# Reshaping an antibody Fv against an ArsR family regulator

The target is an ArsR family transcriptional regulator from Pseudomonadota: MTPATHGPTPSEMDGLFAALGDSTRRGVFFALMEKEQSIGELAQPLGITLSGLGQHIRVLEAARLVRTRKVGRERRCAIDPDGLERLETFARLQRTLWRSRFDALRRVVEE

The starting Fv, with VH and VL each numbered sequentially: VH: EVQLQQSGAELVRPGALVKLSCKASGFDLTDYAIHWVKQRPEQGLEWIGWIYPVDGSTIYDPRFRGKASITADTSSNTAYLQLSSLTSEDAAVYYCATDIGFDDDDKDYWGQGTTLTVSA VL: DIQMTQSPSSLFASLGGKVTITCKASQDISNFLAWFQHKPGKGPRLLIHYASTLQPGIPSRFSGSGSGRDYSFSISNLEPEDIATYYCLQEYRLVTFGGGTKLEIK

All structures and changes in binding described here were predicted by computation, not measured.

## The VH loops

Round 1 changed VH D to Y at position 55 and T to L at position 58, and computed binding went down. Neither the starting reference nor this CDR-H2 variant had a reliable pose, so no contact could explain why.

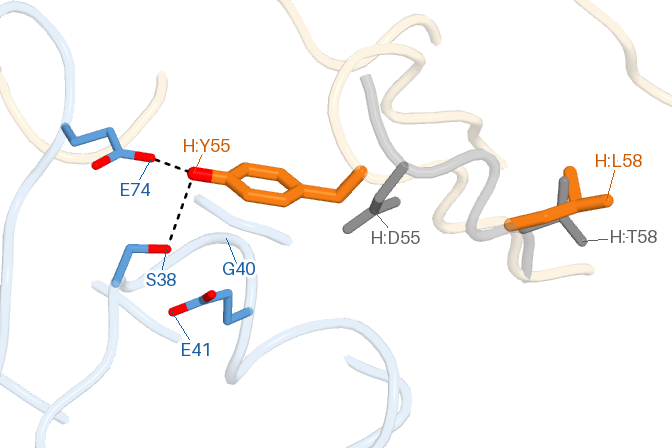
VH D to Y at 55 and T to L at 58 near target S38, G40, E41 and E74, with old side chains gray (overlaid on the new pose), new ones orange and the target blue. In every panel, a dashed line is a polar contact in that particular model; a bond that most other predictions lack is treated as absent in the text.

Round 2 made three VH substitutions: D to T at position 55, F to R at 102 and D to P at 103. The variant was predicted to bind more weakly. It lost two acids and an aromatic ring, but its placement was too uncertain to interpret.

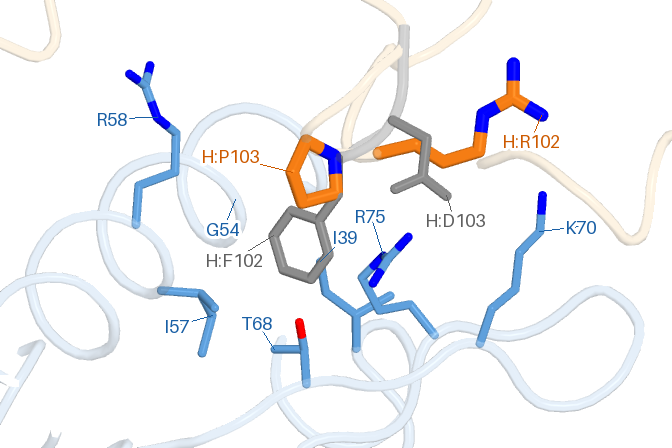
VH F to R at 102 and D to P at 103, with target I39, R58, K70 and R75.

Round 3 combined VH T to F at position 30 and D to N at 55 with VL L to I at 94. Computed binding fell, again without a trustworthy pose.

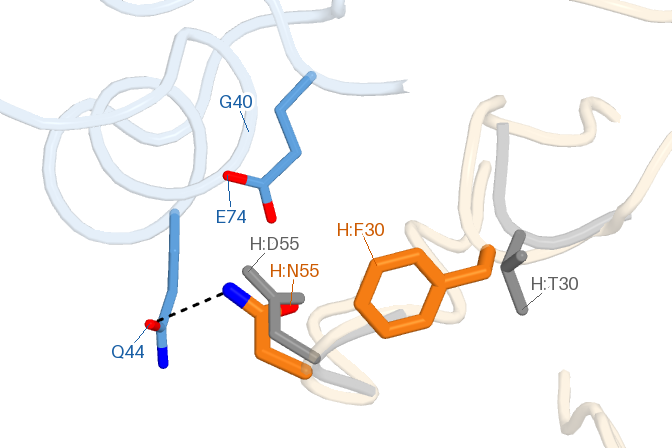
VH D to N at 55 and T to F at 30, overlaid near target G40, Q44 and E74.

In round 4, VH went from W to M at position 50, I to Y at 59 and G to D at 101. Weaker binding was predicted, and the interface remained unresolved.

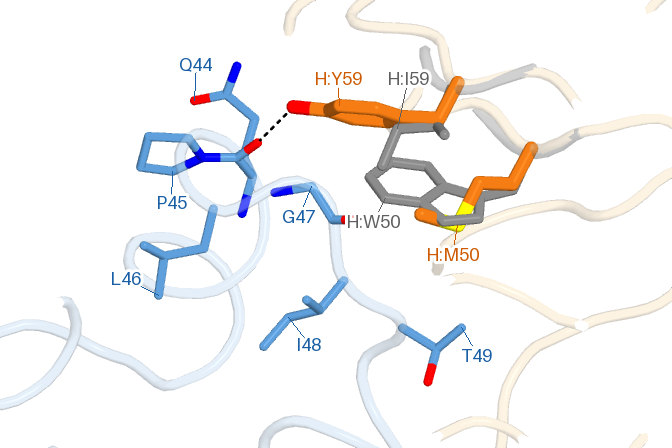
VH W to M at 50 and I to Y at 59, overlaid beside target Q44 through T49.

Round 5 took VH from T to E at position 30, W to L at 50 and D to L at 99. Computed binding dropped, with no dependable contacts to offer a reason. The starting design remained the reference.

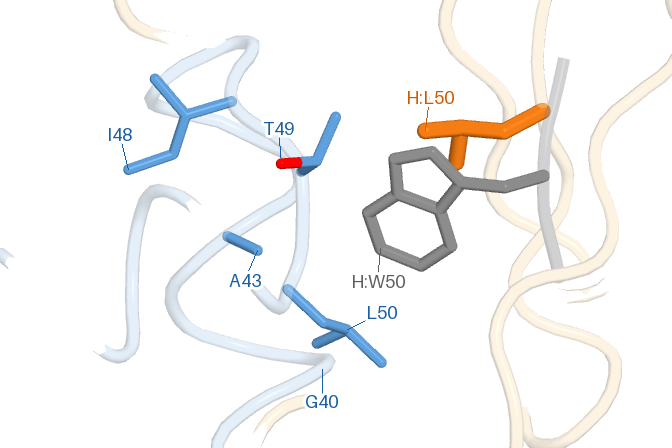
VH W to L at 50, with target A43, I48, T49 and L50.

Round 6 changed VH W to F at position 50, S to R at 57 and F to Y at 102. Computed binding went up, and this became the reference.

A credible pose now emerged. In CDR-H2, F50 rested against target I48 and T49, while R57 hydrogen-bonded to target Q44 and the G40 backbone. In CDR-H3, Y102 lay against target I39, G54, I57, R58 and R75, hydrogen-bonding to E61 and, through its backbone, to R58. An aromatic ring suits such a surface of aliphatic groups and arginine stems, though no substitution could be credited alone.

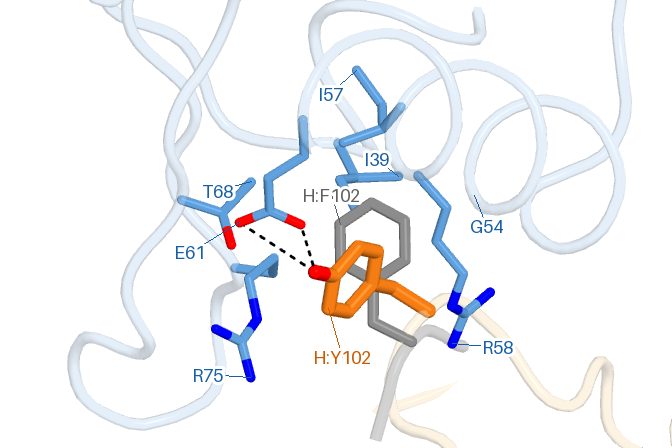
VH F to Y at 102 among target I39, G54, I57, R58, E61 and R75.

Round 7 changed VH F to I at position 50 and I to W at 59, giving weaker predicted binding. The pose became uncertain. Isoleucine may have covered target I48 and T49 less well than the ring, or tryptophan may have crowded target G47, which VH I59 had touched.

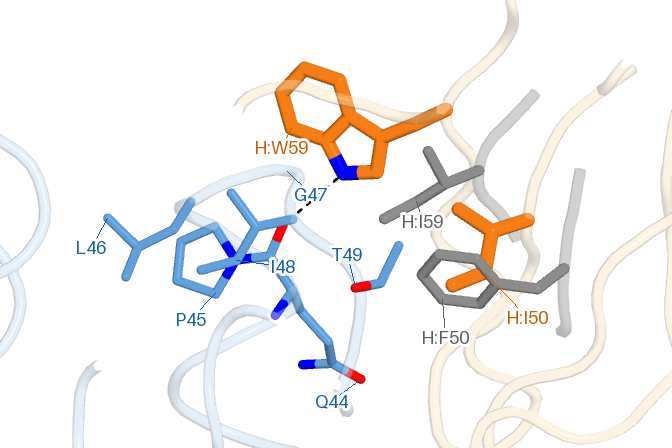
VH I to W at 59 and F to I at 50, beside target Q44 through T49.

## CDR-H3 and the neighboring VL loops

Round 8 joined VH F to L at position 50 and G to L at 101 with VL F to V at 32. Computed binding fell sharply, and no clear pose survived. Two contacting rings were gone, including VL F32, which had covered target G52, Q55 and H56. Replacing glycine could also have strained CDR-H3.

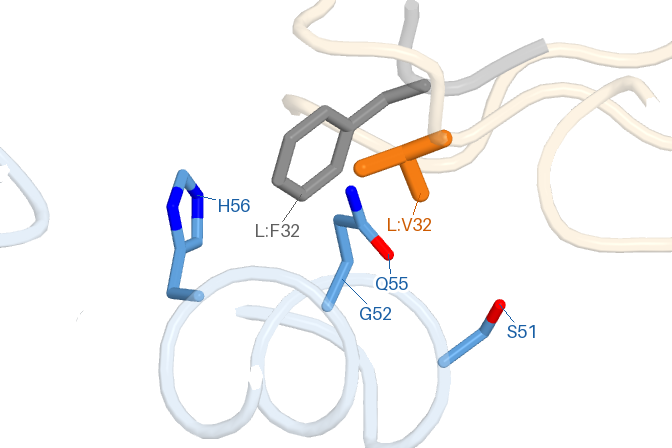
VL F to V at 32, with target S51, G52, Q55 and H56.

Round 9 paired VH Y to W at position 102 with VL F to H at 32 and Y to A at 92. The Fv was predicted to bind much more weakly and could not be placed reliably. Alanine could not reproduce the hydrogen bond from VL Y92 to target D22, or its packing against H56, and the two replacement rings may also have fitted poorly.

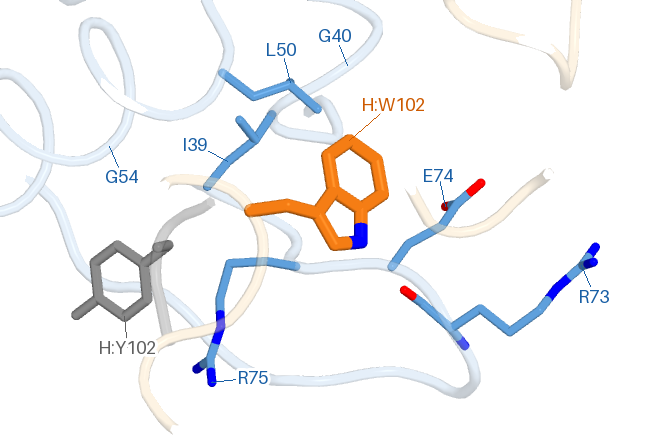
VH Y to W at 102, overlaid on the reference pose near target I39, G54 and R75.

Round 10 introduced VH D to E at position 103, plus VL F to T at 32 and Y to E at 50. Computed binding went far down, leaving the pose unresolved. VH D103 had formed salt bridges with target K70 and R75. Glutamate kept that charge, so its extra length or the loss of both VL rings from target Q55 was a likelier cause.

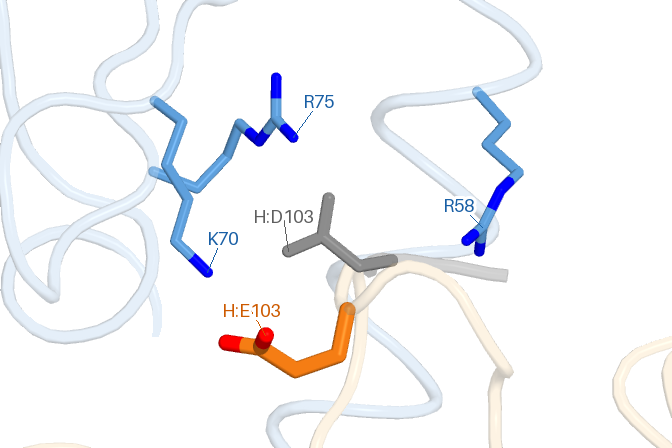
VH D to E at 103, overlaid on the reference pose with target R58, K70 and R75.

Round 11 brought VH T to D at position 30 and I to H at 100, with VL Y to S at 50. The variant was predicted to bind more tightly and became the reference.

VH I100 had only grazed target S51, whereas H100 packed against it and made a backbone-to-backbone hydrogen bond. VL S50 exchanged the tyrosine's packing on target Q55 for a hydrogen bond. VH D99 also gained a bond to target S51, and VL E91 one to Q55. Better pairing of these polar groups plausibly helped, while VH position 30 made no lasting contact before or after.

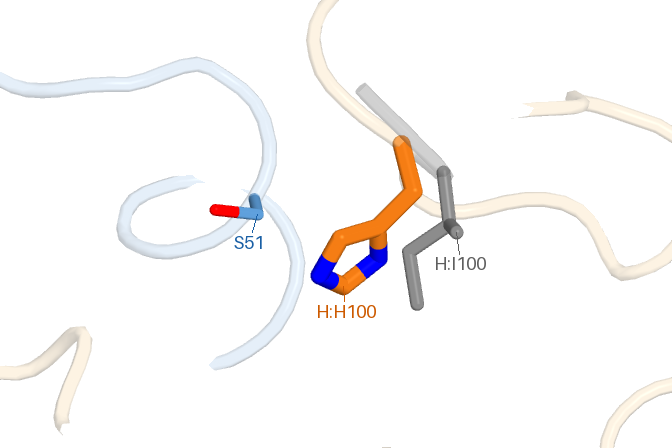
VH I to H at 100 beside target S51.

## CDR-H2 and the surrounding contacts

In round 12, VH changed from H to N at position 35, Y to M at 52 and Y to D at 102. Predicted binding weakened greatly, and the pose lost definition. H35 had touched target T49, while Y52 had packed against target A43, Q44 and L50 and hydrogen-bonded to the I48 backbone. Aspartate at 102 also offered little to the greasy surface around target I39.

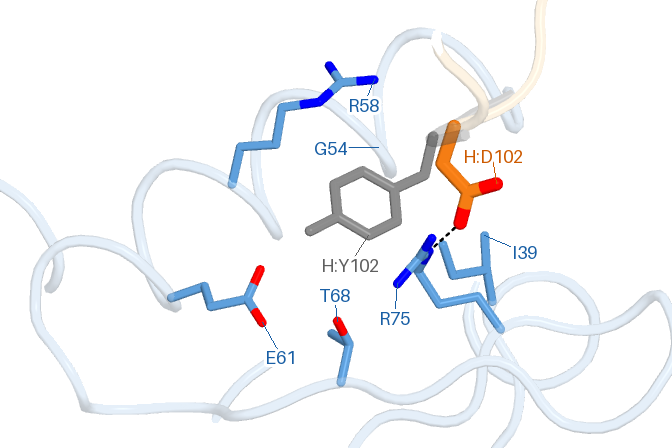
VH Y to D at 102, with target I39, G54, R58, E61 and R75.

Round 13 changed VH D to K at position 55 and I to M at 59. Computed binding rose greatly, making this the reference.

The contacts did not explain so large a gain. K55, like D55, only brushed target Q44, and M59 touched target G47 less than isoleucine had. VH F50 extended onto G47, but VH A33 lost its packing on target L50 and VH D99 lost the bond gained in round 11.

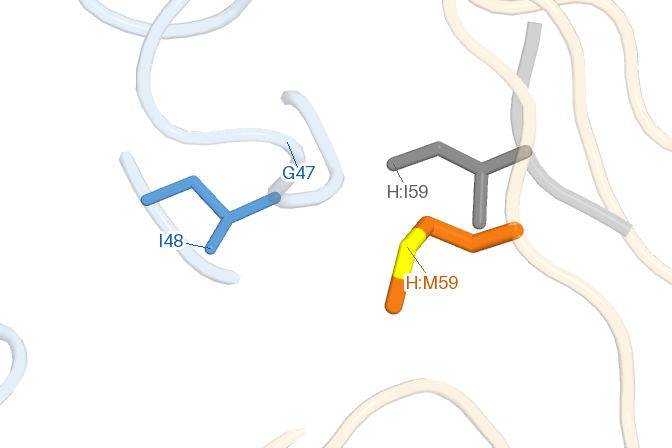
VH I to M at 59 near target G47 and I48.

Round 14 combined VH Y to F at position 102 and D to A at 103 with VL F to Y at 32. Much weaker binding was predicted, with no reliable pose. The substitutions removed the hydroxyl that bonded to target E61 and the acid that paired with K70 and R75, and added a hydroxyl to the ring facing G52, Q55 and H56.

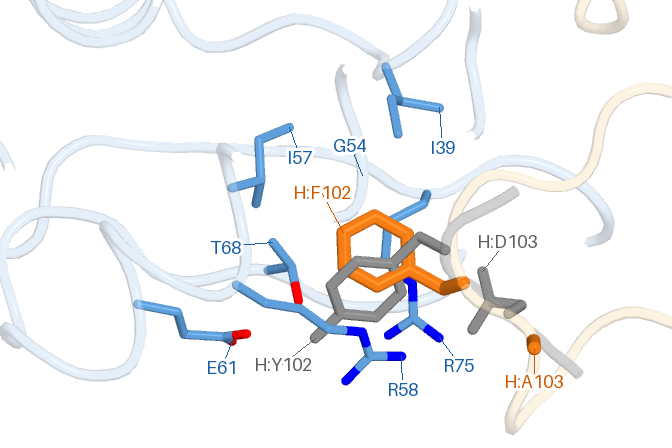
VH Y to F at 102 and D to A at 103, with target I39, R58, E61 and R75.

Round 15 changed VH Y to F at position 52 and VL F to L at 32, and computed binding went down. Both kept their packing partners, but F52 could not hydrogen-bond to the target I48 backbone. VH F50 also slipped off target G47 and I48, and VH R57 lost a bond to the P45 backbone, despite new packing elsewhere. The hydroxyl may have anchored CDR-H2, although the VL substitution could have contributed.

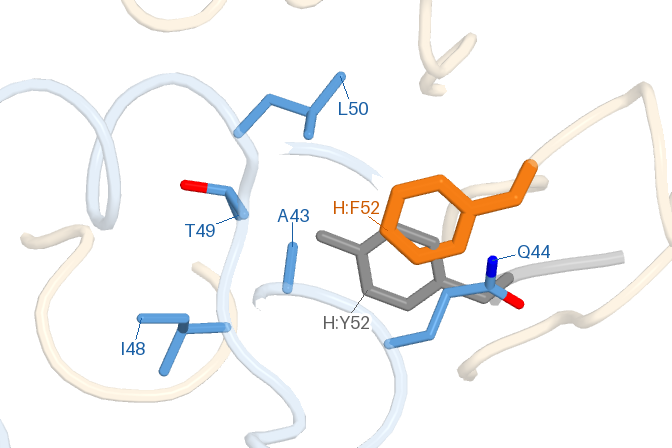
VH Y to F at 52, with target A43, Q44, I48 and L50.

Round 16 made VH Y to R at position 52, with VL S to P at 50 and E to R at 91. The result was a steep fall in computed binding. R52 bonded to the target backbone at A43 instead of I48 and no longer packed against Q44. VL R91 kept a bond to target S51 but not Q55, and VH H100 lost its backbone bond to S51. VL position 50 had little contact either way. The two arginines may have upset the polar network.

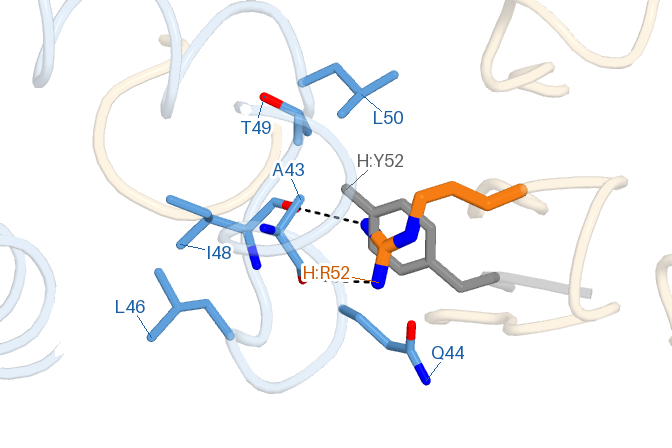
VH Y to R at 52, with target A43, Q44, I48 and L50.

## The CDR-H3 tip and nearby VH positions

Round 17 changed VH M to I at position 59 and Y to F at 102. Computed binding was essentially unchanged, and the reference stayed. F102 kept the packing and backbone bond, losing only the bond to target E61. I59 grazed target G47 as methionine had, while VH F50 lost that contact.

Unless the substitutions offset each other, the hydroxyl at 102 was dispensable. That pointed to VH A103 or VL Y32 for the loss in round 14, and to VH K55 for the gain in round 13.

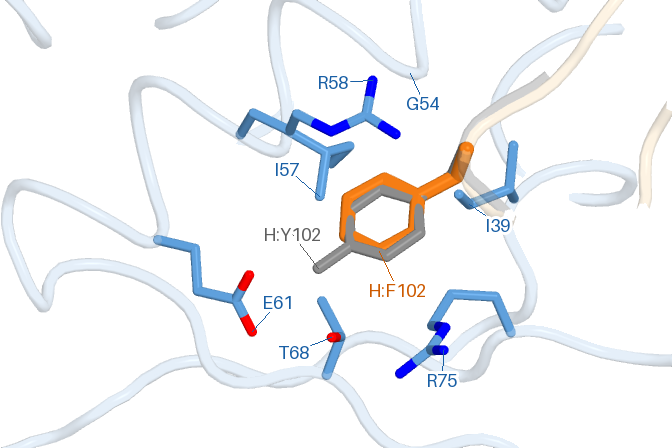
VH Y to F at 102 among target I39, G54, I57, R58, E61 and R75.

Round 18 took VH from Y to V at position 32, H to W at 100 and Y to Q at 102. The variant was predicted to bind far more weakly, and its pose was uncertain. Y32 had scarcely reached target L50, so lost ring packing at 102 or crowding of target S51 by tryptophan seemed likelier causes.

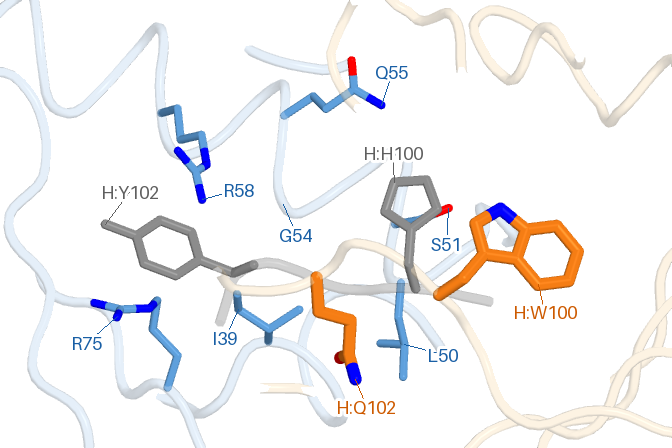
VH Y to Q at 102 and H to W at 100, with target I39, S51, G54, R58 and R75.

## The whole interface

The best design came from round 13 and also carried the substitutions of rounds 6 and 11. It was predicted to bind far more tightly than the starting Fv, with moderate confidence in its interface.

Its sequence: VH: EVQLQQSGAELVRPGALVKLSCKASGFDLDDYAIHWVKQRPEQGLEWIGFIYPVKGRTMYDPRFRGKASITADTSSNTAYLQLSSLTSEDAAVYYCATDHGYDDDDKDYWGQGTTLTVSA VL: DIQMTQSPSSLFASLGGKVTITCKASQDISNFLAWFQHKPGKGPRLLIHSASTLQPGIPSRFSGSGSGRDYSFSISNLEPEDIATYYCLQEYRLVTFGGGTKLEIK

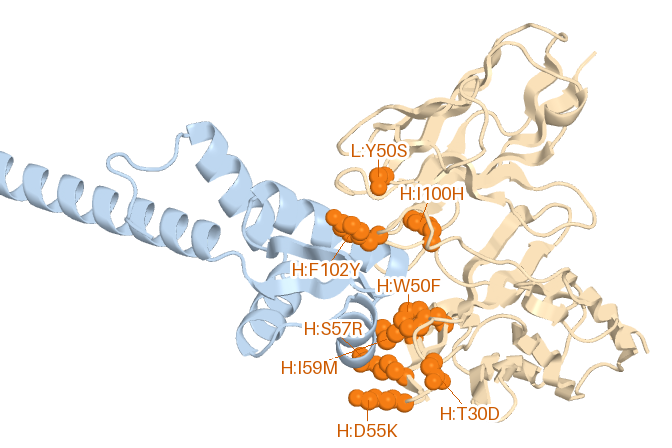
The final complex, with the target pale blue, the Fv pale orange and substituted side chains as orange spheres.

The predictions favored a six-membered aromatic ring, Y or F, at VH 102 against target I39, G54, I57, R58 and R75. Beside it, the acids VH D103 and D105 paired with target K70, and D103 also with R75. Along target A43 to L50, the preferred set was VH H35, F50, Y52 and R57, with the last two bonding to the target backbone. VH K55 was favored without a clear structural reason.

Around target S51 and Q55, the predictions favored the hydrogen-bonding partners VH D99, VH H100 and VL E91. VL F32 and Y92 supplied rings against target H56, while VL Y92 and R93 engaged target D22.

The changes to avoid, judged only from combined substitutions, were losing the ring at VH 50, VH 102 or VL 32, replacing VH Y52, placing tryptophan at VH 100 or 102, and removing the negative charge at VH 103 or VL 91.